# Side-chain substitutions in a nanobody against a Flavobacterium HPt domain

A histidine, one helical turn from a tyrosine, marks the site addressed here on an HPt domain-containing protein from Flavobacterium. The binder is a 119-residue nanobody. All structures and outcomes are computed, and none rests on a binding measurement.

Target sequence: MEKPNIEYINKLSRNEEVIKQKFIAVLKFELPIEVDAYYVSLHLKKWPQTMECIHKLKHKIAILGLENSYHLADEYEKSDPGSRKDLQLAFEKTLTLMLHFVNGI

Starting nanobody: QVQLVESGGGLVQAGGSLRLSCAASGIISSFNMMGWYRQAPGKERELVAGIILRTGTTYYADSVKGRFTISRDNAKNTVYLQMNSLKPEDTAVYYCAADRFYGGESAYWGQGTQVTVSS

Numbering is sequential along each chain and follows no antibody scheme. Initially, the binder's CDR2 loop lies against target Pro32, Asp36, Val40 and Leu44, while CDR3 reaches Tyr39, His43 and Thr96. Each round modifies the best design so far, called the reference, and is compared with it. Substitutions are always in the binder, and the residues they contact are the target's.

## Round 1: Ile52 to Glu, Thr57 to Ser, Phe101 to Leu, Ala107 to Val

Ile52 in CDR2 packs against target Val40, and Phe101 in CDR3 against Tyr39 and His43. Thr57 and Ala107 have no stable partners. Predicted binding is greatly reduced, and no reliable pose emerges. Placing a carboxylate near acidic target Asp36 may contribute.

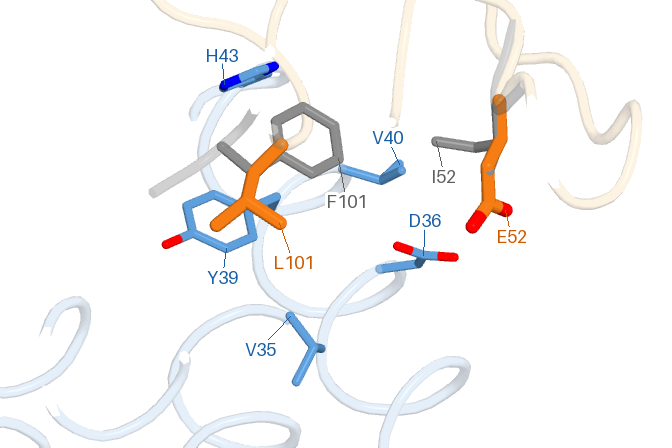
Phe101 to Leu and Ile52 to Glu, overlaid on the reference pose, with old side chains gray, new ones orange and target Val35, Asp36, Tyr39, Val40 and His43 blue. Throughout, dashed lines are the polar contacts of just the one model drawn; only those that persist from model to model count as bonds in the text.

## Round 2: Tyr102 to Gly

Tyr102 in CDR3 rests on target Thr96. Its replacement is expected to enhance affinity, and Gly102 is carried forward. The pose shifts, and the glycine backbone hydrogen-bonds to target Gln88 and Glu92. Binder Asn32, Met33 and Arg54 gain packing, while framework salt bridges are lost. Removing the ring probably lets the loop settle closer.

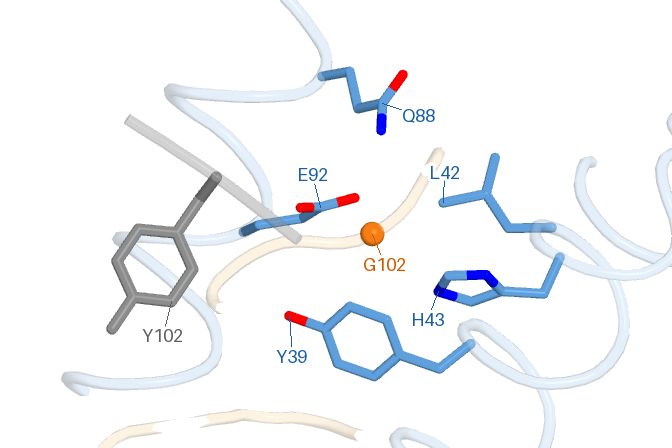
Tyr102 to Gly in the new pose, near target Tyr39, His43, Gln88 and Glu92.

## Round 3: Glu105 to Leu

Glu105 in CDR3 forms a salt bridge with target Lys85. Predicted binding is improved, and Leu105 joins the reference. Leucine lies against target Lys85, Gln88 and Leu89, suggesting that in this pose nonpolar packing outweighs an exposed charge pair.

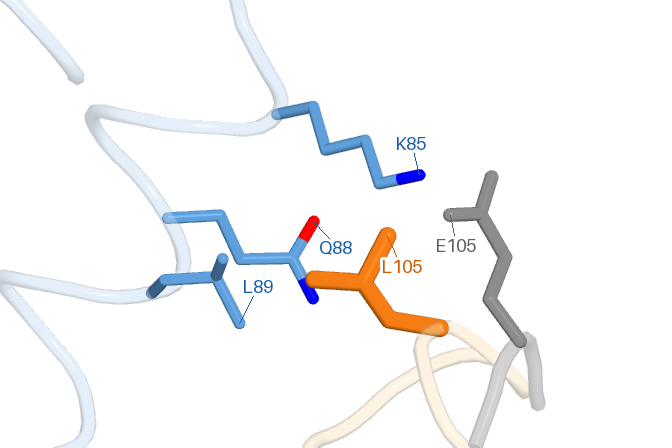
Glu105 to Leu beside target Lys85, Gln88 and Leu89.

## Round 4: Arg54 to Ile, Thr55 to Asp, Phe101 to Tyr

In CDR2, Arg54 and Thr55 engage target Asp36 through a salt bridge and a hydrogen bond, respectively. Phe101 now packs against Leu89, Glu92 and Lys93. The combination is expected to reduce affinity. In a different pose, Ile54 meets target Phe29, Asp55 lacks a partner and Tyr101 only grazes the surface. Losing both bonds to Asp36 is a plausible cause.

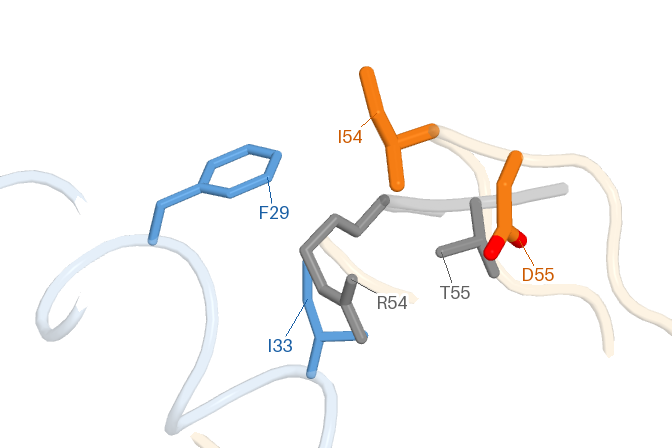
Arg54 to Ile and Thr55 to Asp in the new pose, near target Phe29 and Ile33.

## Round 5: Met33 to Ile, Arg100 to Leu, Phe101 to Glu

Met33 in CDR1 touches target His43, Phe101 lies on Leu89, Glu92 and Lys93, and Arg100 has no stable contact. Predicted binding is essentially unchanged, so the reference stands. Ile33 adds packing with target Tyr39, but Glu101 only brushes Thr96, and binder Gly102 and Gly103 lose their backbone hydrogen bonds. Gains and losses may cancel.

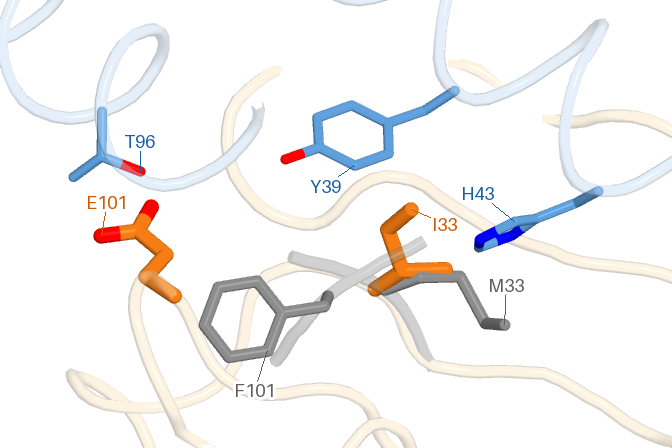
Phe101 to Glu and Met33 to Ile in the new pose, near target Tyr39, His43 and Thr96.

## Round 6: Thr55 to Asp, Gly103 to Pro, Gly104 to Arg

Thr55 hydrogen-bonds to target Asp36. In CDR3, the Gly103 backbone bonds to His43, which Gly104 grazes. Predicted binding falls sharply, leaving no dependable pose. Asp55 could repel Asp36, and replacing both glycines could restrict the loop.

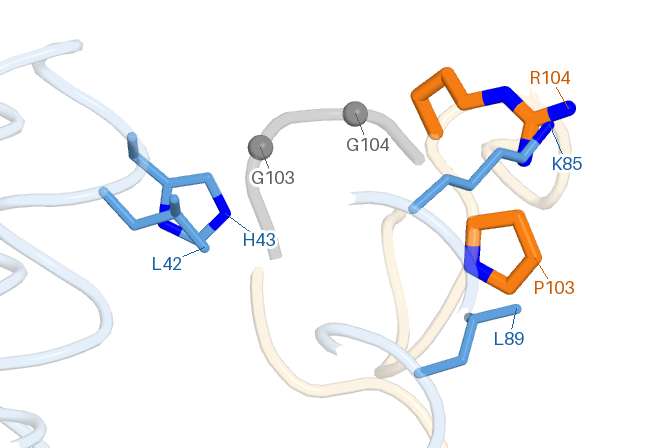
Gly103 to Pro and Gly104 to Arg on the reference pose, near target Leu42, His43, Lys85 and Leu89.

## Round 7: Ile52 to Met, Gly103 to Phe, Leu105 to Gly

Ile52 lightly touches target Asp36, Tyr39 and His43, Gly103 bonds to His43, and Leu105 covers Lys85, Gln88 and Leu89. Here predicted binding is reduced. Met52 packs against target Asp36, Tyr39 and Val40, but Phe103 makes only glancing contact and Gly105 none that persists. The CDR3 losses probably dominate.

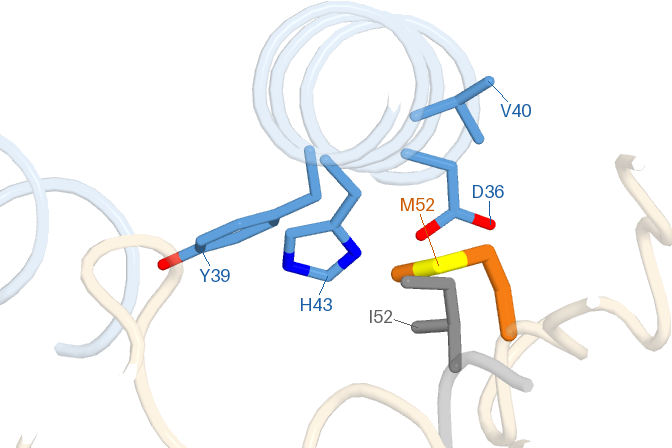
Ile52 to Met beside target Asp36, Tyr39, Val40 and His43.

## Round 8: Arg54 to Asp, Tyr59 to Leu, Asp99 to Ala, Gly103 to Gln

Arg54 pairs with target Asp36, and Tyr59 in CDR2 spans Val40, His43 and Leu44. Asp99 grazes His43, to which Gly103 bonds. A large reduction in affinity is expected, and the pose is uncertain. Charge reversal opposite Asp36 and removal of the ring are both plausible causes.

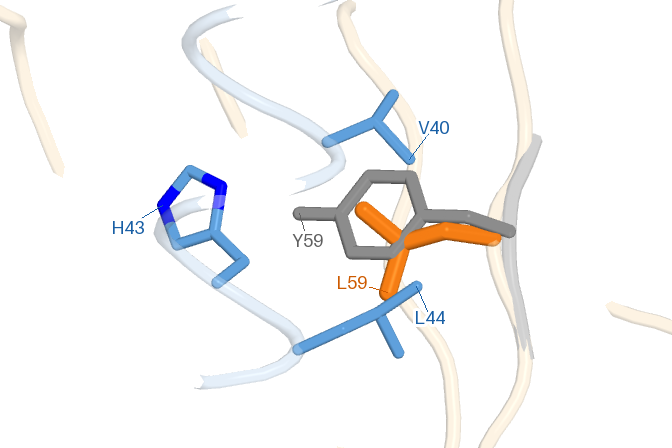
Tyr59 to Leu on the reference pose, near target Val40, His43 and Leu44.

## Round 9: Asn32 to Trp, Thr55 to Asn, Tyr59 to Phe, Phe101 to Glu

Asn32 in CDR1 touches target Tyr39, and Thr55 bonds to Asp36. Tyr59 covers Val40, His43 and Leu44, and Phe101 covers Leu89, Glu92 and Lys93. Together the substitutions improve predicted binding, and all enter the reference.

Trp32 hydrogen-bonds to target Asp36 and spreads over Tyr39, Val40 and His43, while the Glu101 backbone bonds to Tyr39. Asn55 only grazes Asp36, and Phe59 retains just Val40. The broad indole may offset these losses, although its effect is not isolated.

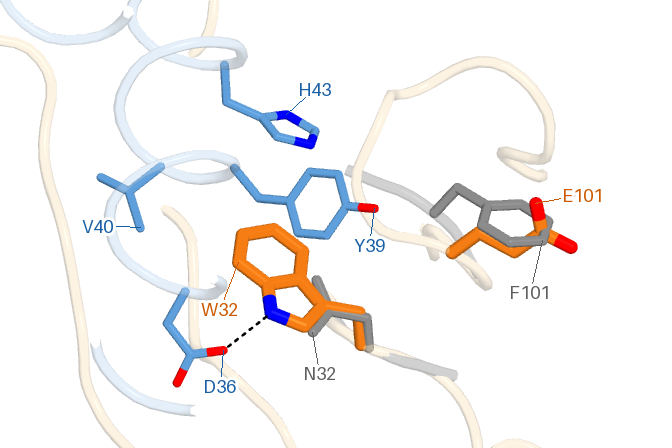
Asn32 to Trp and Phe101 to Glu in the new pose, near target Asp36, Tyr39, Val40 and His43.

## Round 10: Ile52 to Arg

Ile52 now packs against target Asp36. Arginine is expected to reduce affinity greatly. It forms a salt bridge with Asp36, but binder Trp32 loses contact with His43. The position may be too confined for a long, charged side chain.

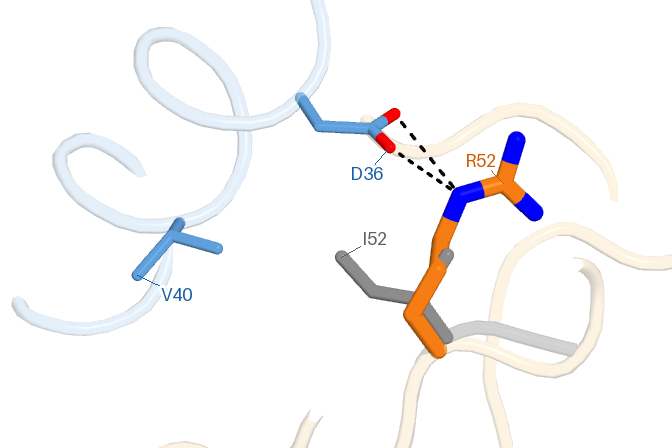
Ile52 to Arg beside target Asp36 and Val40.

## Round 11: Leu105 to Glu

Leu105 at this stage packs only against target Leu89. Reversion leaves predicted binding about the same, and leucine stays. Glu105 keeps that contact and regains the Lys85 salt bridge. Leucine's earlier advantage may depend on a pose that allows broader packing.

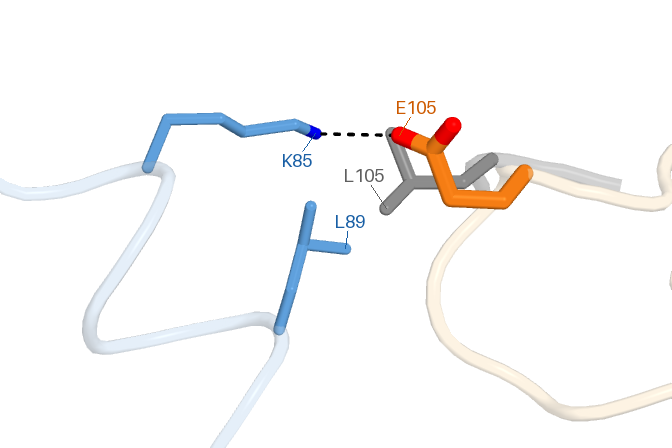
Leu105 to Glu beside target Lys85 and Leu89.

## Round 12: Asn55 to Gln, Phe59 to Leu, Glu101 to Asp, Gly103 to Leu

Asn55 grazes target Asp36, Phe59 touches Val40, Glu101 bonds to Tyr39, and Gly103 skims Tyr39, Leu42, Gln88 and Glu92. Predicted binding is much reduced, with no credible pose. Losing the ring at 59 or crowding position 103 could be responsible.

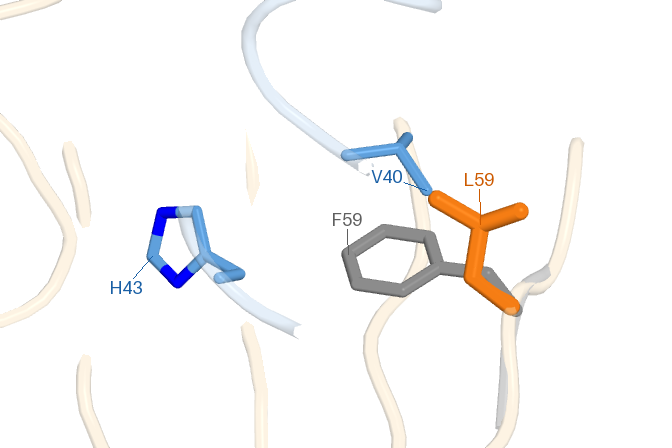
Phe59 to Leu on the reference pose, near target Val40 and His43.

## Round 13: Asn55 to Ser

Asn55 makes only slight contact with target Asp36. Predicted binding drops steeply. Ser55 is similarly peripheral, while binder Trp32 exchanges target Val40 and His43 for Val35 and Leu99. These contacts do not readily explain so large an effect.

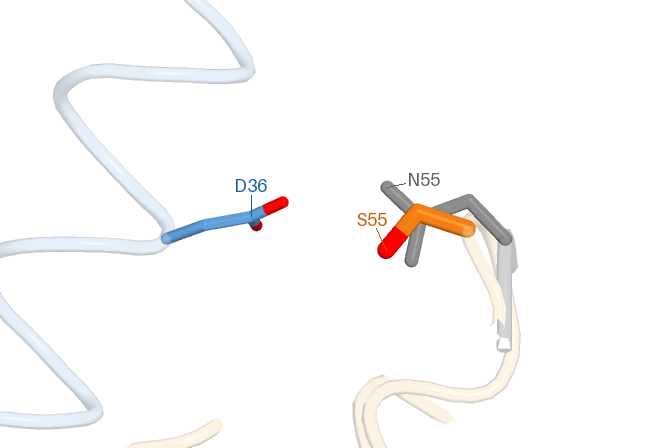
Asn55 to Ser beside target Asp36.

## Round 14: Met33 to Ile, Asn55 to Ser, Phe59 to Tyr

Met33 rests on target His43, Asn55 grazes Asp36, and Phe59 touches Val40. This set is expected to enhance affinity greatly and becomes the reference.

In a shifted pose, Ile33 packs against target Tyr39 and His43, Ser55 hydrogen-bonds to Asp36, and Tyr59 again spans Val40, His43 and Leu44. Binder Phe31 gains Thr96, Leu99 and His100, while Trp32 gives up Asp36, Tyr39 and Val40. Since serine alone was unfavorable, the gain probably depends on the accompanying substitutions and the new pose.

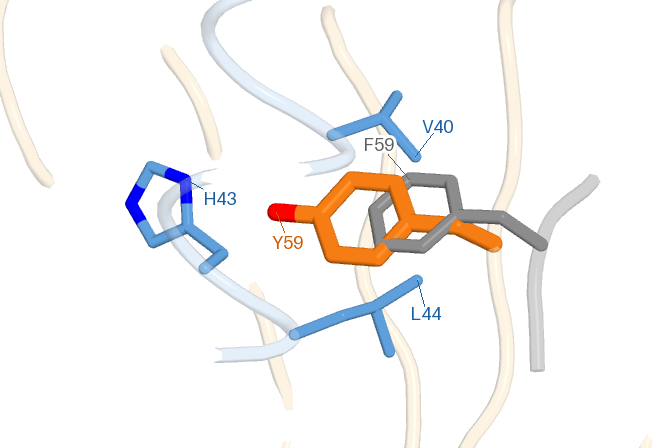
Phe59 to Tyr beside target Val40, His43 and Leu44.

## Round 15: Phe31 to Thr, Ile33 to Thr, Gly102 to Tyr

In CDR1, Phe31 covers target Thr96, Leu99 and His100, and Ile33 covers Tyr39 and His43. Gly102 skims the surface around Glu92. Predicted binding is strongly reduced. Thr31 has no stable partner, Thr33 keeps only His43, and Tyr102 just reaches Glu92. The threonines likely bury too little surface, and the restored ring may displace CDR3.

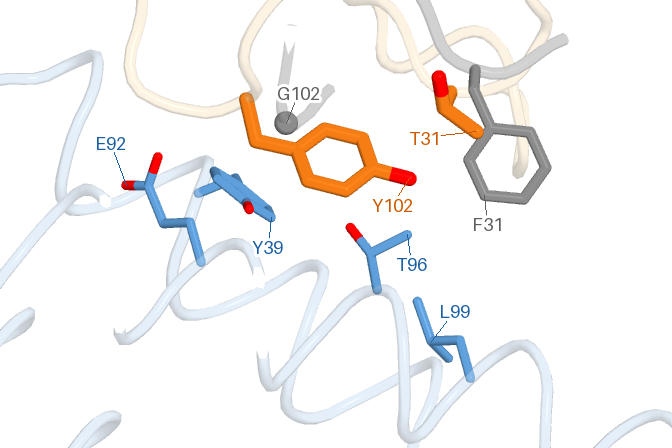
Gly102 to Tyr and Phe31 to Thr in the new pose, near target Tyr39, Glu92, Thr96 and Leu99.

## Round 16: Tyr59 to Ser, Glu101 to Gln, Gly103 to Leu

Tyr59 spans target Val40, His43 and Leu44. Glu101 packs against Tyr39 and bonds through its backbone to Thr96, while Gly103 has no stable partner. Affinity is expected to fall substantially, and no pose is well defined. Serine's inability to cover the tyrosine's patch may contribute.

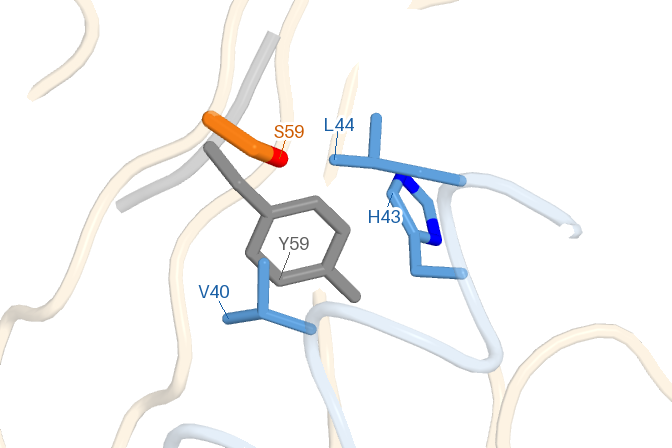
Tyr59 to Ser near target Val40, His43 and Leu44.

## Round 17: Phe31 to Tyr, Ile52 to Asp, Tyr59 to Ser

Phe31 lies on target Thr96, Leu99 and His100, Ile52 on Asp36, and Tyr59 on Val40, His43 and Leu44. The variant shows greatly reduced predicted binding and no reliable pose. Besides the missing ring at 59, Asp52 would plausibly repel target Asp36.

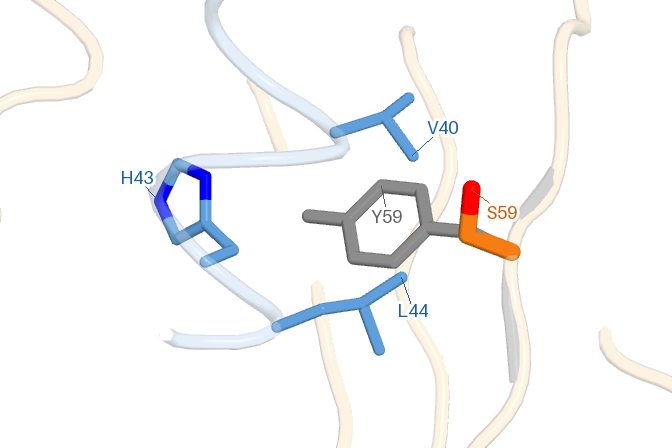
Tyr59 to Ser on the reference pose, near target Val40, His43 and Leu44.

## Round 18: Phe31 to Tyr, Thr57 to Val, Leu105 to Arg

Phe31 covers target Thr96, Leu99 and His100, Thr57 hydrogen-bonds to Asp36, and Leu105 meets Lys85, Gln88 and Leu89. With predicted binding effectively unchanged, the reference is retained. Tyr31 preserves the packing and adds a hydrogen bond to target Asn103. This may compensate for Val57, which cannot bond to Asp36, and Arg105, which finds no partner.

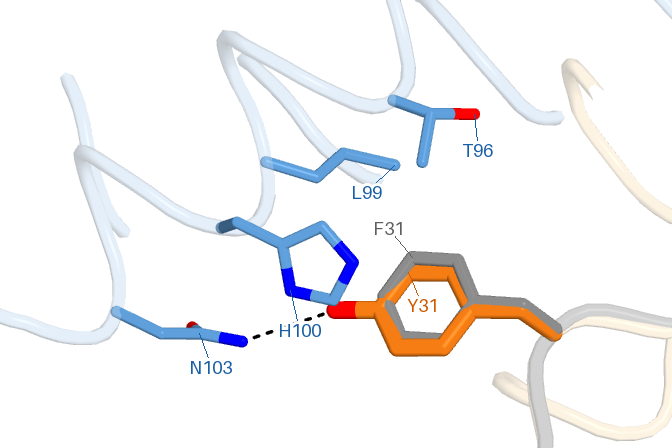
Phe31 to Tyr beside target Thr96, Leu99, His100 and Asn103.

## Round 19: Tyr59 to Ala

Tyr59 lies across target Val40, His43 and Leu44. Alanine is expected to reduce affinity severely, and no dependable pose remains. This isolated substitution suggests that the ring anchors the interface, consistent with the earlier serine and leucine variants.

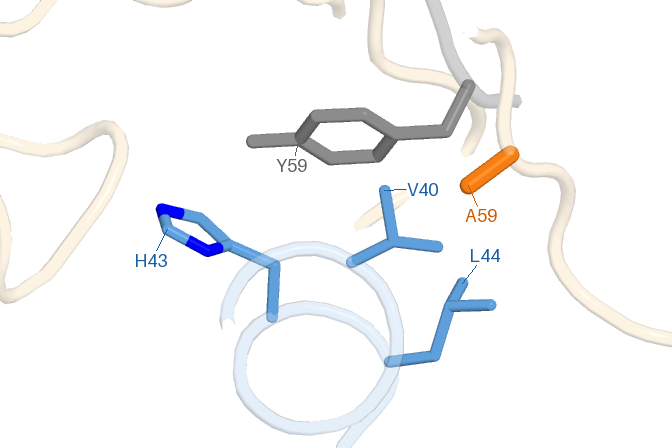
Tyr59 to Ala near target Val40, His43 and Leu44.

## Final design and the preferences of the site

The best design comes from round 14, with a confidently modelled interface and far better predicted binding than the start. It carries Asn32 to Trp, Met33 to Ile, Thr55 to Ser, Phe101 to Glu, Tyr102 to Gly and Glu105 to Leu.

Final nanobody: QVQLVESGGGLVQAGGSLRLSCAASGIISSFWIMGWYRQAPGKERELVAGIILRSGTTYYADSVKGRFTISRDNAKNTVYLQMNSLKPEDTAVYYCAADREGGGLSAYWGQGTQVTVSS

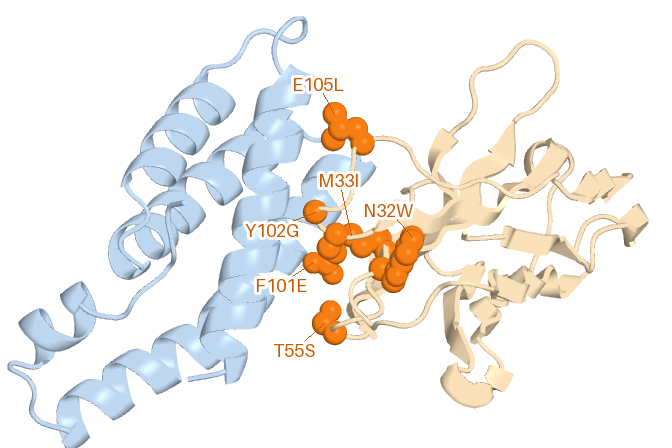
The final complex, with the target pale blue, the binder pale orange and side chains that differ from the start as orange spheres.

The predictions favor enclosing target His43 and its neighbors with an aromatic ring at binder position 59, supported by Ile33, framework Leu47 and a hydrogen bond from Asp99. Another ring, phenylalanine or tyrosine at 31, suits target Thr96, Leu99 and His100. Target Asp36 is best met by Arg54 and the hydroxyls of Ser55 and Thr57, with nonpolar Ile52 alongside, although serine's value depends on context. In CDR3, the predictions favor Glu101 against target Tyr39 and glycine at 102, while leucine at 105 helps in some settings.

They disfavor arginine at 52 and a small side chain at 59. On evidence from combined substitutions only, they also disfavor acidic residues facing target Asp36, threonines at 31 and 33, and any of the tested replacements for Gly103.